# Designing a minibinder for a Listeria MmcQ/YjbR protein

The target is an MmcQ/YjbR family DNA-binding protein from Listeria.

Target sequence: MNYEQTLQEKVALCLTLQGAKETFPFDNKMHALTIGGKIFALIHMYHGDLFVSVKCQPEKIDQLRDEYQSIIPGYHLNKKHWITLVINEKYDVEPKIEMALIQNSYQLIFDKLPKKAQYTVKFSTND

Starting binder: MEEKLKKYSAEELAEILLELFESMKSPGEFLERMRKILSEKTAEELIKIALMFDDFEDFLERKIQ

Modelled complex:
């Protein structure tokens, strides 16, 4: 697996989502994908693995862990959690499920944006 | 929220952000790398980063309880 190419493919996939922007708030190795200034995906290399971290509803995490060995859940008491897709030679998440998880994170972040920011993301007319 | 964050030191903000990263199931070696990165940032920079996370306020409220 060419991990640099795979990283760029995941970034490009996120950038197909309306109003998505790539930023580097930490260092040049941590790709933060945002809408309205809010992160919906974090993408980086760690010890030869590609990590893609996204928001997920806490009630969905147990089923995802049961189905996919490549999904590592976070611990958190709010209604929303971060999960991490560990991408390596043993990656077991199908492309359609991966895209659905990315889109779900995007939607969770979008729904919490102030209405003005939602409008800018969805309906900008000055670009 | 930005005004609420201005009362915290850079060290406090960095620690809260590290706690957020830990909740994302990050390996300990990654957390140490992130600790180094965040320790080099000003409080103003850390506030800007914190505001990029939609759940930062919830983490802050939970931490102070």
């Amino acid at each position: 697996m060419n991990y640099e190419q795979t990283l760029q493919e995941k970034v490009a996939l996120c950038l197909t989502l309306q109003g998505a922007k790539e930023t580097f708030p930490f260092d040049n190795k941590m790709h933060a994908l945002t809408i309205g200034g809010k992160i919906f995906a974090l993408i980086h290399m760690y010890h030869g693995d590609l990590f893609v971290s996204v928001k997920c509803q806490p009630e969905k995490i147990d089923q995802l862990r049961d189905e996919y060995q490549s999904i590592i859940p976070g611990y958190h008491l709010n209604k929303k959690h971060w999960i991490t897709l560990v991408i390596n030679e043993k990656y077991d998440v199908e492309p359609k499920i991966e895209m659905a998880l990315i889109q779900n994170s995007y939607q969770l972040i979008f729904d919490k944006l102030p209405k003005k920011a939602q409008y800018t993301v969805k309906f900008s007319t000055n670009d | 929220m930005e005004e609420k964050l201005k009362k915290y030191s850079a060290e406090e903000l960095a620690e809260i952000l590290l706690e957020l990263f830990e909740s994302m199931k990050s390996p300990g070696e990654f957390l140490e790398r992130m600790r180094k990165i965040l320790s080099e940032k000003t409080a103003e920079e850390l506030i800007k980063i914190a505001l990029m996370f939609d759940d930062f306020e919830d983490f802050l409220e939970r931490k102070i309880q």

Nothing here is measured: every structure and every effect on binding is a model's prediction.

## Contacts around target Phe26 and Ile39

Round 1 mutates binder Lys25 to Val, Met52 to Phe and Asp55 to Trp. With the starting design as the incumbent, predicted affinity falls sharply. On helix 4, Phe52 preserves methionine's packing and backbone hydrogen bond with target Ile39. In the loops, Val25 loses target Pro73, and Trp55 gives up a salt bridge to target Lys55. Binder Phe53 also leaves target Leu42 and Trp82, suggesting that the added bulk fits poorly.

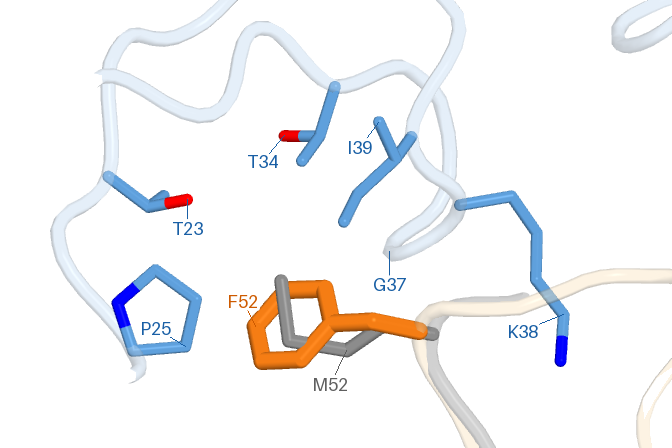
Met52 to Phe near target Pro25 and Ile39, with the old side chain gray, the new one orange and target residues blue. In every panel, a dashed line is a polar contact in that particular model; a bond that most other predictions lack is treated as absent in the text.

In round 2, a binder bearing Arg33 to Asp, Ile37 to Leu and Leu38 to Ala, all on helix 3, is predicted to bind less tightly than the incumbent. Leu37 keeps isoleucine's contacts, but the small Ala38 only grazes target Phe26. Asp33 loses the salt bridge to target Asp27, as expected of like charges.

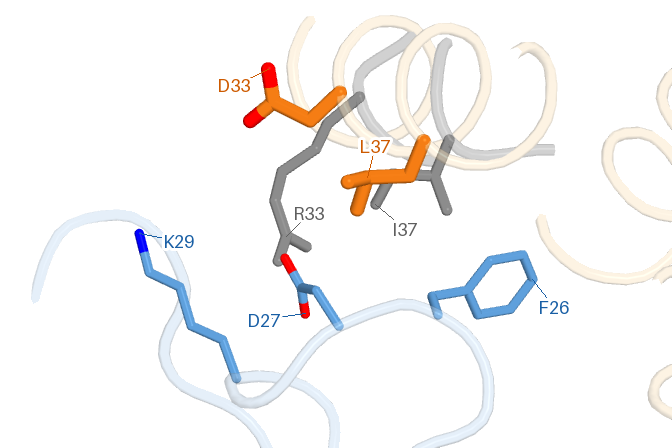
Ile37 to Leu and Arg33 to Asp beside target Phe26 and Asp27.

Round 3 combines Phe21 to Ile on helix 2, Met52 to Lys and Asp55 to Glu. The prediction is strongly unfavorable, with no reliable binding arrangement. Phe21 ordinarily rests against target Phe26, and Met52 against target Pro25 and Ile39. Removing a ring and placing a charge on this nonpolar surface could both be costly.

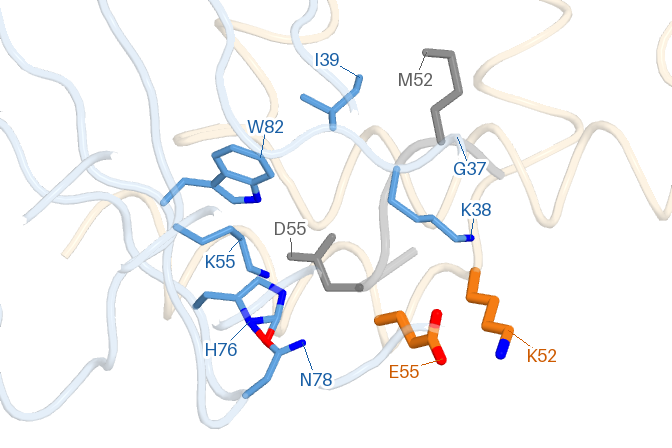
Met52 to Lys and Asp55 to Glu, overlaid on the earlier pose, near target Ile39, Lys55 and Trp82.

Round 4 tests Phe30 to Ser on helix 3, Leu38 to Gln and Asp54 to Gly in the loop after helix 4. Against the incumbent, modelled binding is far worse, and the binder cannot be placed with confidence. Serine is too small to replace Phe30 against target Met30, His44 and Tyr46, glutamine brings polarity to target Phe26, and glycine cannot reproduce Asp54's salt bridges to target Lys55 and Lys112.

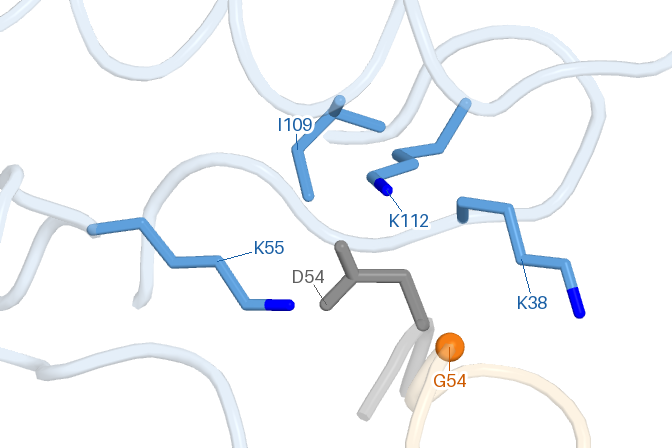
Asp54 to Gly beside target Lys55, Ile109 and Lys112.

With Ile37 to Phe, Leu38 to Met and Phe53 to Met in round 5, predicted binding weakens greatly. All three original residues touch target Phe26, and Phe53 also reaches target Ile39, Leu42 and Trp82. No dependable complex emerges although the replacements are hydrophobic, so shape probably matters too.

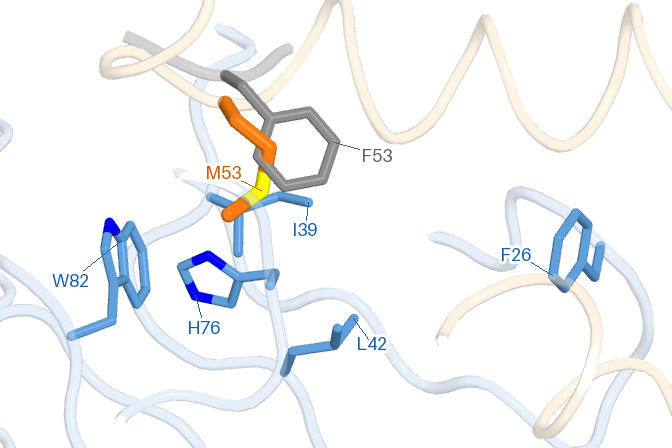
Phe53 to Met among target Phe26, Ile39, Leu42 and Trp82.

## Contacts from target Tyr75 to Trp82

Round 6 brings Leu38 to Val, Asp55 to Glu and, on helix 5, Arg62 to Leu, which together lower predicted affinity. Glu55 retains the bonds to target Lys55 and Trp82 and adds packing. The shorter Val38 and Leu62, however, withdraw from target Phe26 and Leu77 respectively, and binder Phe53 loses target Trp82. Lost packing may outweigh the gain.

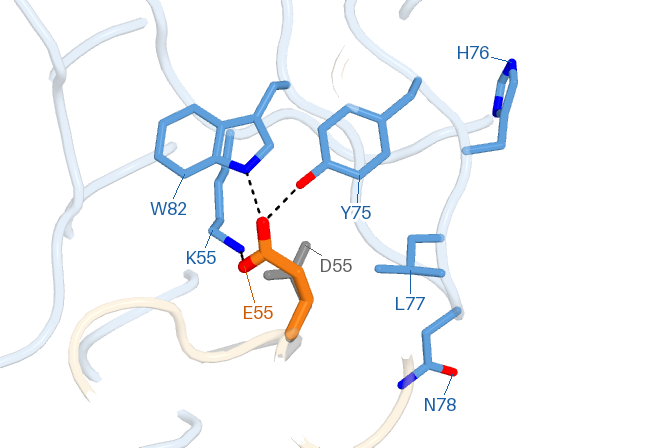
Asp55 to Glu near target Lys55, Leu77 and Trp82.

In round 7, a binder bearing Met24 to Gln on helix 2, Ile49 to Thr on helix 4 and Phe53 to Leu is predicted to engage the target more tightly, and becomes the incumbent. The binder shifts. Whereas Met24 lay on target Leu42 and Trp82, Gln24 meets target Leu77 and Asn78, with a backbone hydrogen bond to target Lys79. Thr49 keeps its packing and adds a hydrogen bond to the backbone of target Pro25, while Leu53 makes only glancing contact. Binder Pro27 and Phe30 now lie on target Tyr75 and His76. The gain may come from this reseating as a whole.

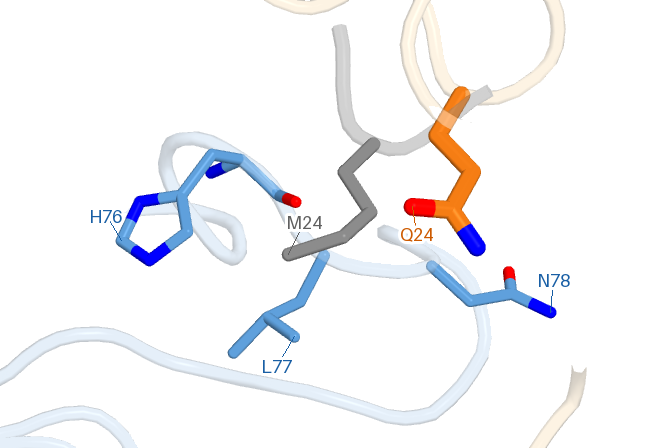
Met24 to Gln near target His76, Leu77 and Asn78, with the old binder overlaid on the new pose.

Round 8 introduces Arg33 to Pro, Met52 to Tyr and Asp55 to Leu. The computed effect is highly unfavorable, leaving the binder's position uncertain. Arg33 has no stable partner in this incumbent, but proline could distort helix 3. Tyrosine may fit Met52's site on target Ile39 poorly, and leucine cannot replace Asp55's side-chain hydrogen bond to target Asn78.

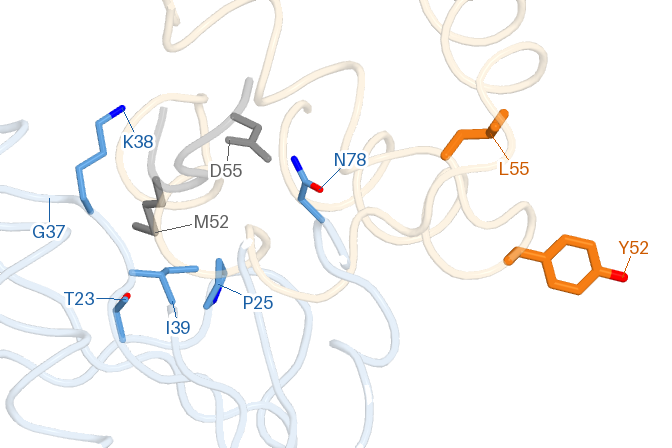
Met52 to Tyr and Asp55 to Leu, overlaid on the earlier pose, near target Pro25, Ile39 and Asn78.

Round 9 sets Phe21 to Leu, Gln24 to Val and, on helix 3, Glu29 to Lys against the incumbent. Predicted binding is much worse, with no trustworthy complex. The mutations remove a ring from target Phe26, shorten the side chain facing target Leu77 and Asn78, and reverse the charge of the residue hydrogen-bonded to target His47. Their effects cannot be separated.

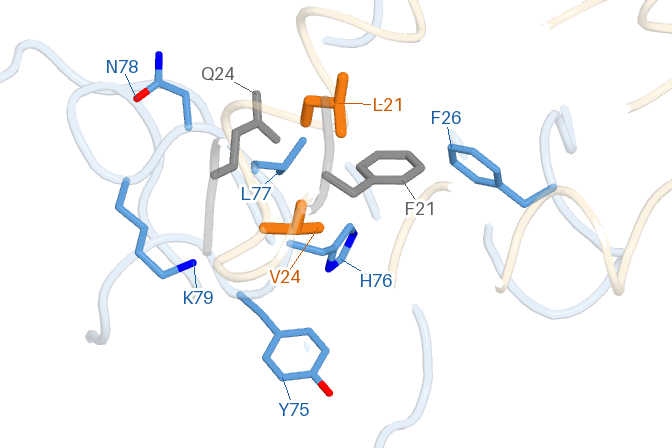
Gln24 to Val and Phe21 to Leu, overlaid on the earlier pose, near target Phe26, Leu77 and Asn78.

## Helix 3 and its flanking residues

With Phe30 to Lys, Ile37 to Val and Leu38 to Val in round 10, modelled binding weakens steeply. Lys30 loses target His76, Val37 keeps target Phe26 but not Asp27, and Val38 loses even leucine's faint touch on Phe26. The binder moves, pulling its Gln24 and Pro27 off their partners. Helix 3 appears to need more nonpolar bulk than this.

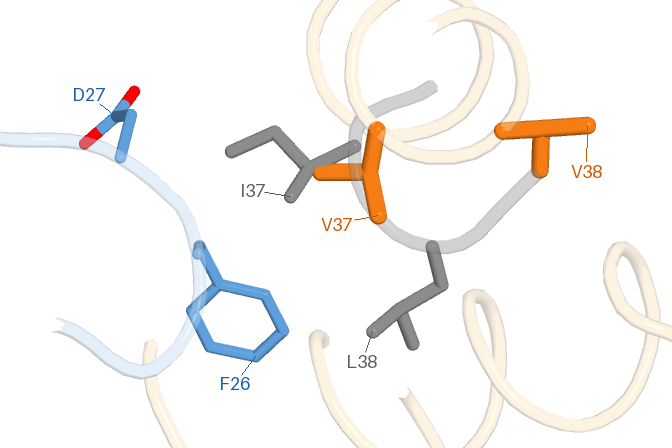
Ile37 to Val and Leu38 to Val beside target Phe26 and Asp27.

In round 11, Leu20 to Phe on helix 2, Ser26 to Ala in the following loop and Leu38 to Phe raise predicted affinity, and all three are carried forward. Ala26 settles against target His76, which serine only brushed, and Phe38 makes firm contact with target Phe26. Two aromatic rings offer each other broad nonpolar surfaces, a plausible benefit. Position 20 has no lasting target contact before or after.

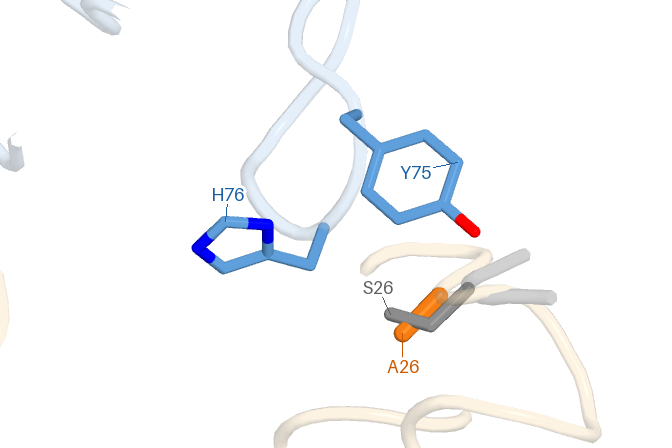
Ser26 to Ala beside target Tyr75 and His76.

Round 12 yields a binder bearing Glu29 to Asn, Ile37 to Asp and Asp54 to Leu, predicted to bind far less tightly than the incumbent. Asn29 keeps a hydrogen bond to target Tyr46 but trades target His47 for Tyr75. Asp37 still touches target Phe26 and Asp27, probably uncomfortable neighbors for a carboxylate. Leu54 forfeits the salt bridges to target Lys55 and Lys112.

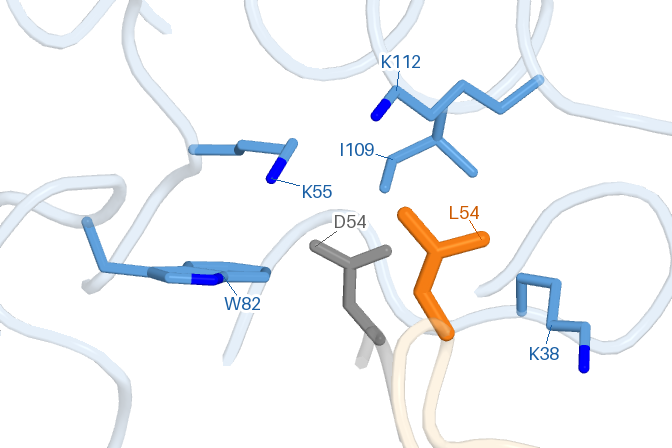
Asp54 to Leu among target Lys38, Lys55 and Lys112.

## The loops on either side of helix 4

Round 13 makes Phe30 to Val, Lys41 to Arg in the loop before helix 4, and Asp55 to Arg, with a strongly unfavorable prediction. Val30 keeps target His76 but loses target Met30. Arg41 moves its hydrogen bond from the target backbone at Phe26 to Pro25 and stops packing on Phe26. Arg55 leaves target Asn78 and Lys112 for His81, and binder Asp54 also loses its salt bridge to Lys112. Positive charge may be unwelcome near this lysine.

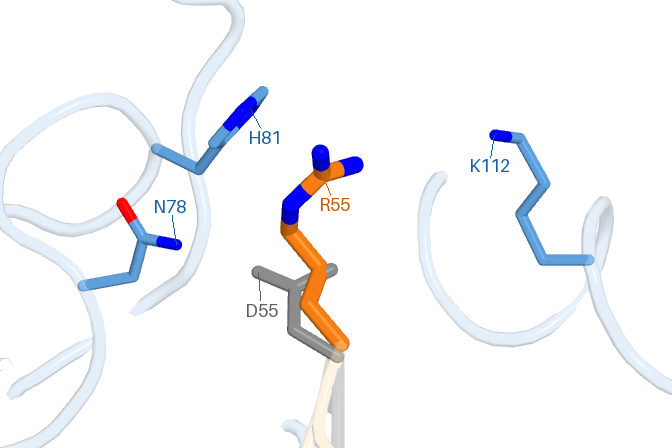
Asp55 to Arg near target Asn78, His81 and Lys112.

Round 14 compares Arg33 to Lys, Asp55 to Gly and, on helix 5, Leu60 to Phe with the incumbent. Predicted binding is better, and this design takes over. Lys33 maintains the salt bridge that Arg33 makes to target Asp27 in the outgoing incumbent. Gly55 surrenders aspartate's contacts, while binder Asp54 gains a hydrogen bond to target Trp82, perhaps because glycine frees the loop. Position 60 stays clear of the target, and the contacts explain the gain only partly.

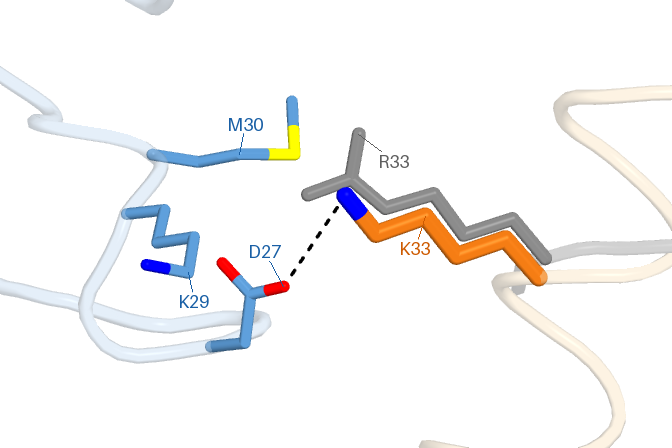
Arg33 to Lys near target Asp27, Lys29 and Met30.

With Gln24 to Leu, Met52 to Arg and Asp54 to His in round 15, predicted binding weakens drastically, and no credible arrangement is found. Leucine lacks the amide with which Gln24 can bond to the backbone of target Asn78. Arginine puts charge beside target Ile39, and histidine removes the negative charge that pairs with target Lys55 and Lys112.

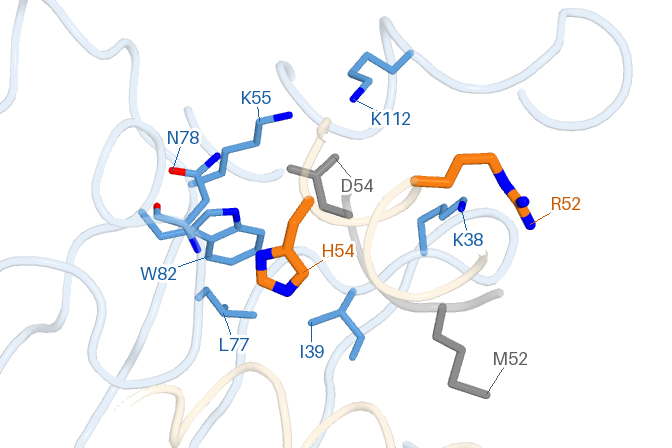
Asp54 to His and Met52 to Arg, overlaid on the earlier pose, near target Ile39, Lys55 and Lys112.

## Contacts at target Pro25, Phe26 and Lys38

In round 16, Phe38 to Tyr, Leu53 to Ile and, on helix 5, Glu57 to Ala lower predicted affinity from the incumbent's level. Ile53 sits more firmly on target Phe26, but Tyr38 scarcely reaches that ring, possibly because its hydroxyl is hard to accommodate. Binder Lys41 lets go of Phe26 too, and Ala57 loses the salt bridge to target Lys38.

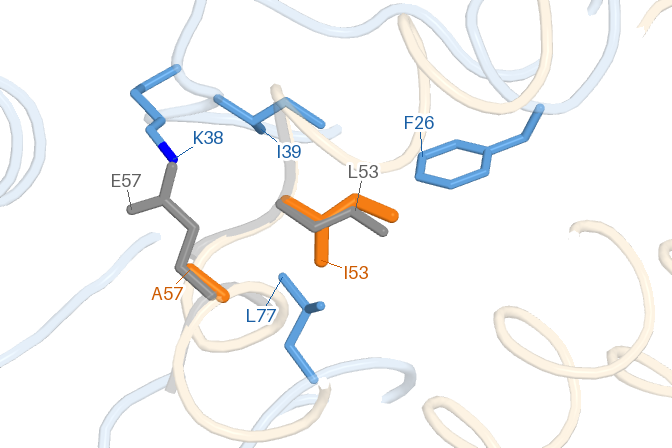
Leu53 to Ile and Glu57 to Ala near target Phe26, Lys38 and Ile39.

In round 17, a binder bearing Glu45 to Gln, Thr49 to Ile and Leu51 to Met, all on helix 4, is predicted to bind about as tightly as the incumbent, which stays. Position 45 has no persistent contact, and Met51 keeps the backbone hydrogen bond to target Lys38. Ile49 packs as threonine does but loses the hydrogen bond to target Pro25. Binder Lys41 gains one there, which may compensate.

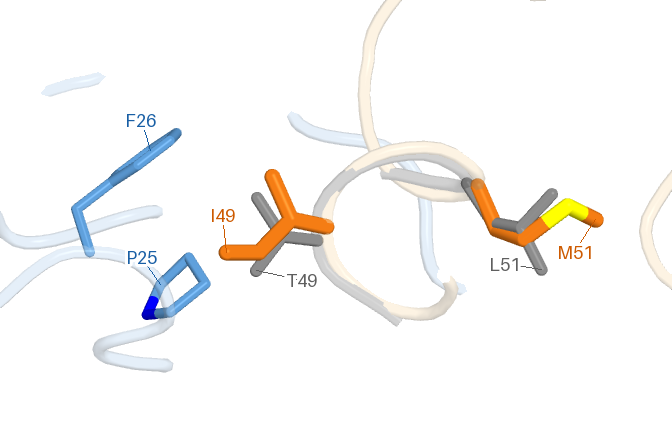
Thr49 to Ile and Leu51 to Met near target Pro25 and Phe26.

## What the target wants

The best design is that of round 14, which also carries the mutations of rounds 7 and 11. It has a confidently modelled interface and is predicted to bind far better than the start.

Final binder: MEEKLKKYSAEELAEILLEFFESQKAPGEFLEKMRKIFSEKTAEELIKTALMLDGFEDFFERKIQ

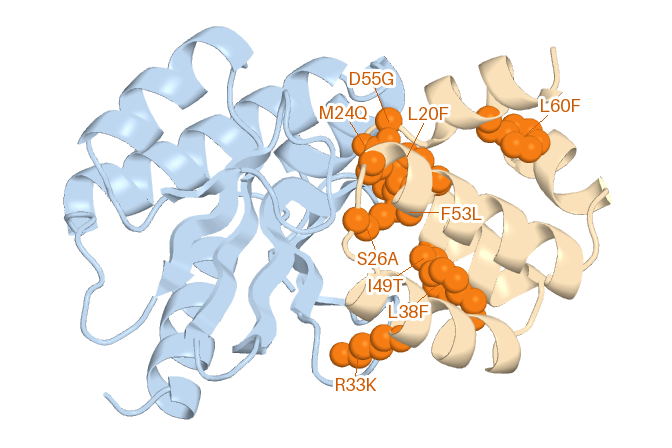
The final complex, with the target pale blue, the binder pale orange and side chains that differ from the start as orange spheres.

Because mutations always come in threes, individual preferences remain inferences. The predictions favor a nonpolar cradle around target Phe26, built from binder Phe21, Met34, Ile37 and Phe38, with threonine or isoleucine at 49. They favor Met52 on target Pro25 and Ile39, and Ala26, Pro27 and Phe30 along target Tyr75 and His76.

Among polar contacts, they favor binder Asp54 between target Lys55 and Lys112, a positive residue at 33 facing target Asp27, and Glu57 opposite target Lys38. Binder Gln24, Glu29 and Lys41 supply hydrogen bonds to target Asn78, His47 and Phe26 respectively, while position 55 can do without a side chain.

The changes to avoid are those that recur in designs with weaker predicted binding: removing the rings at binder positions 21 and 30, shrinking 38 or making it polar, putting charged or aromatic residues at 52, losing the acid at 54, and enlarging 55.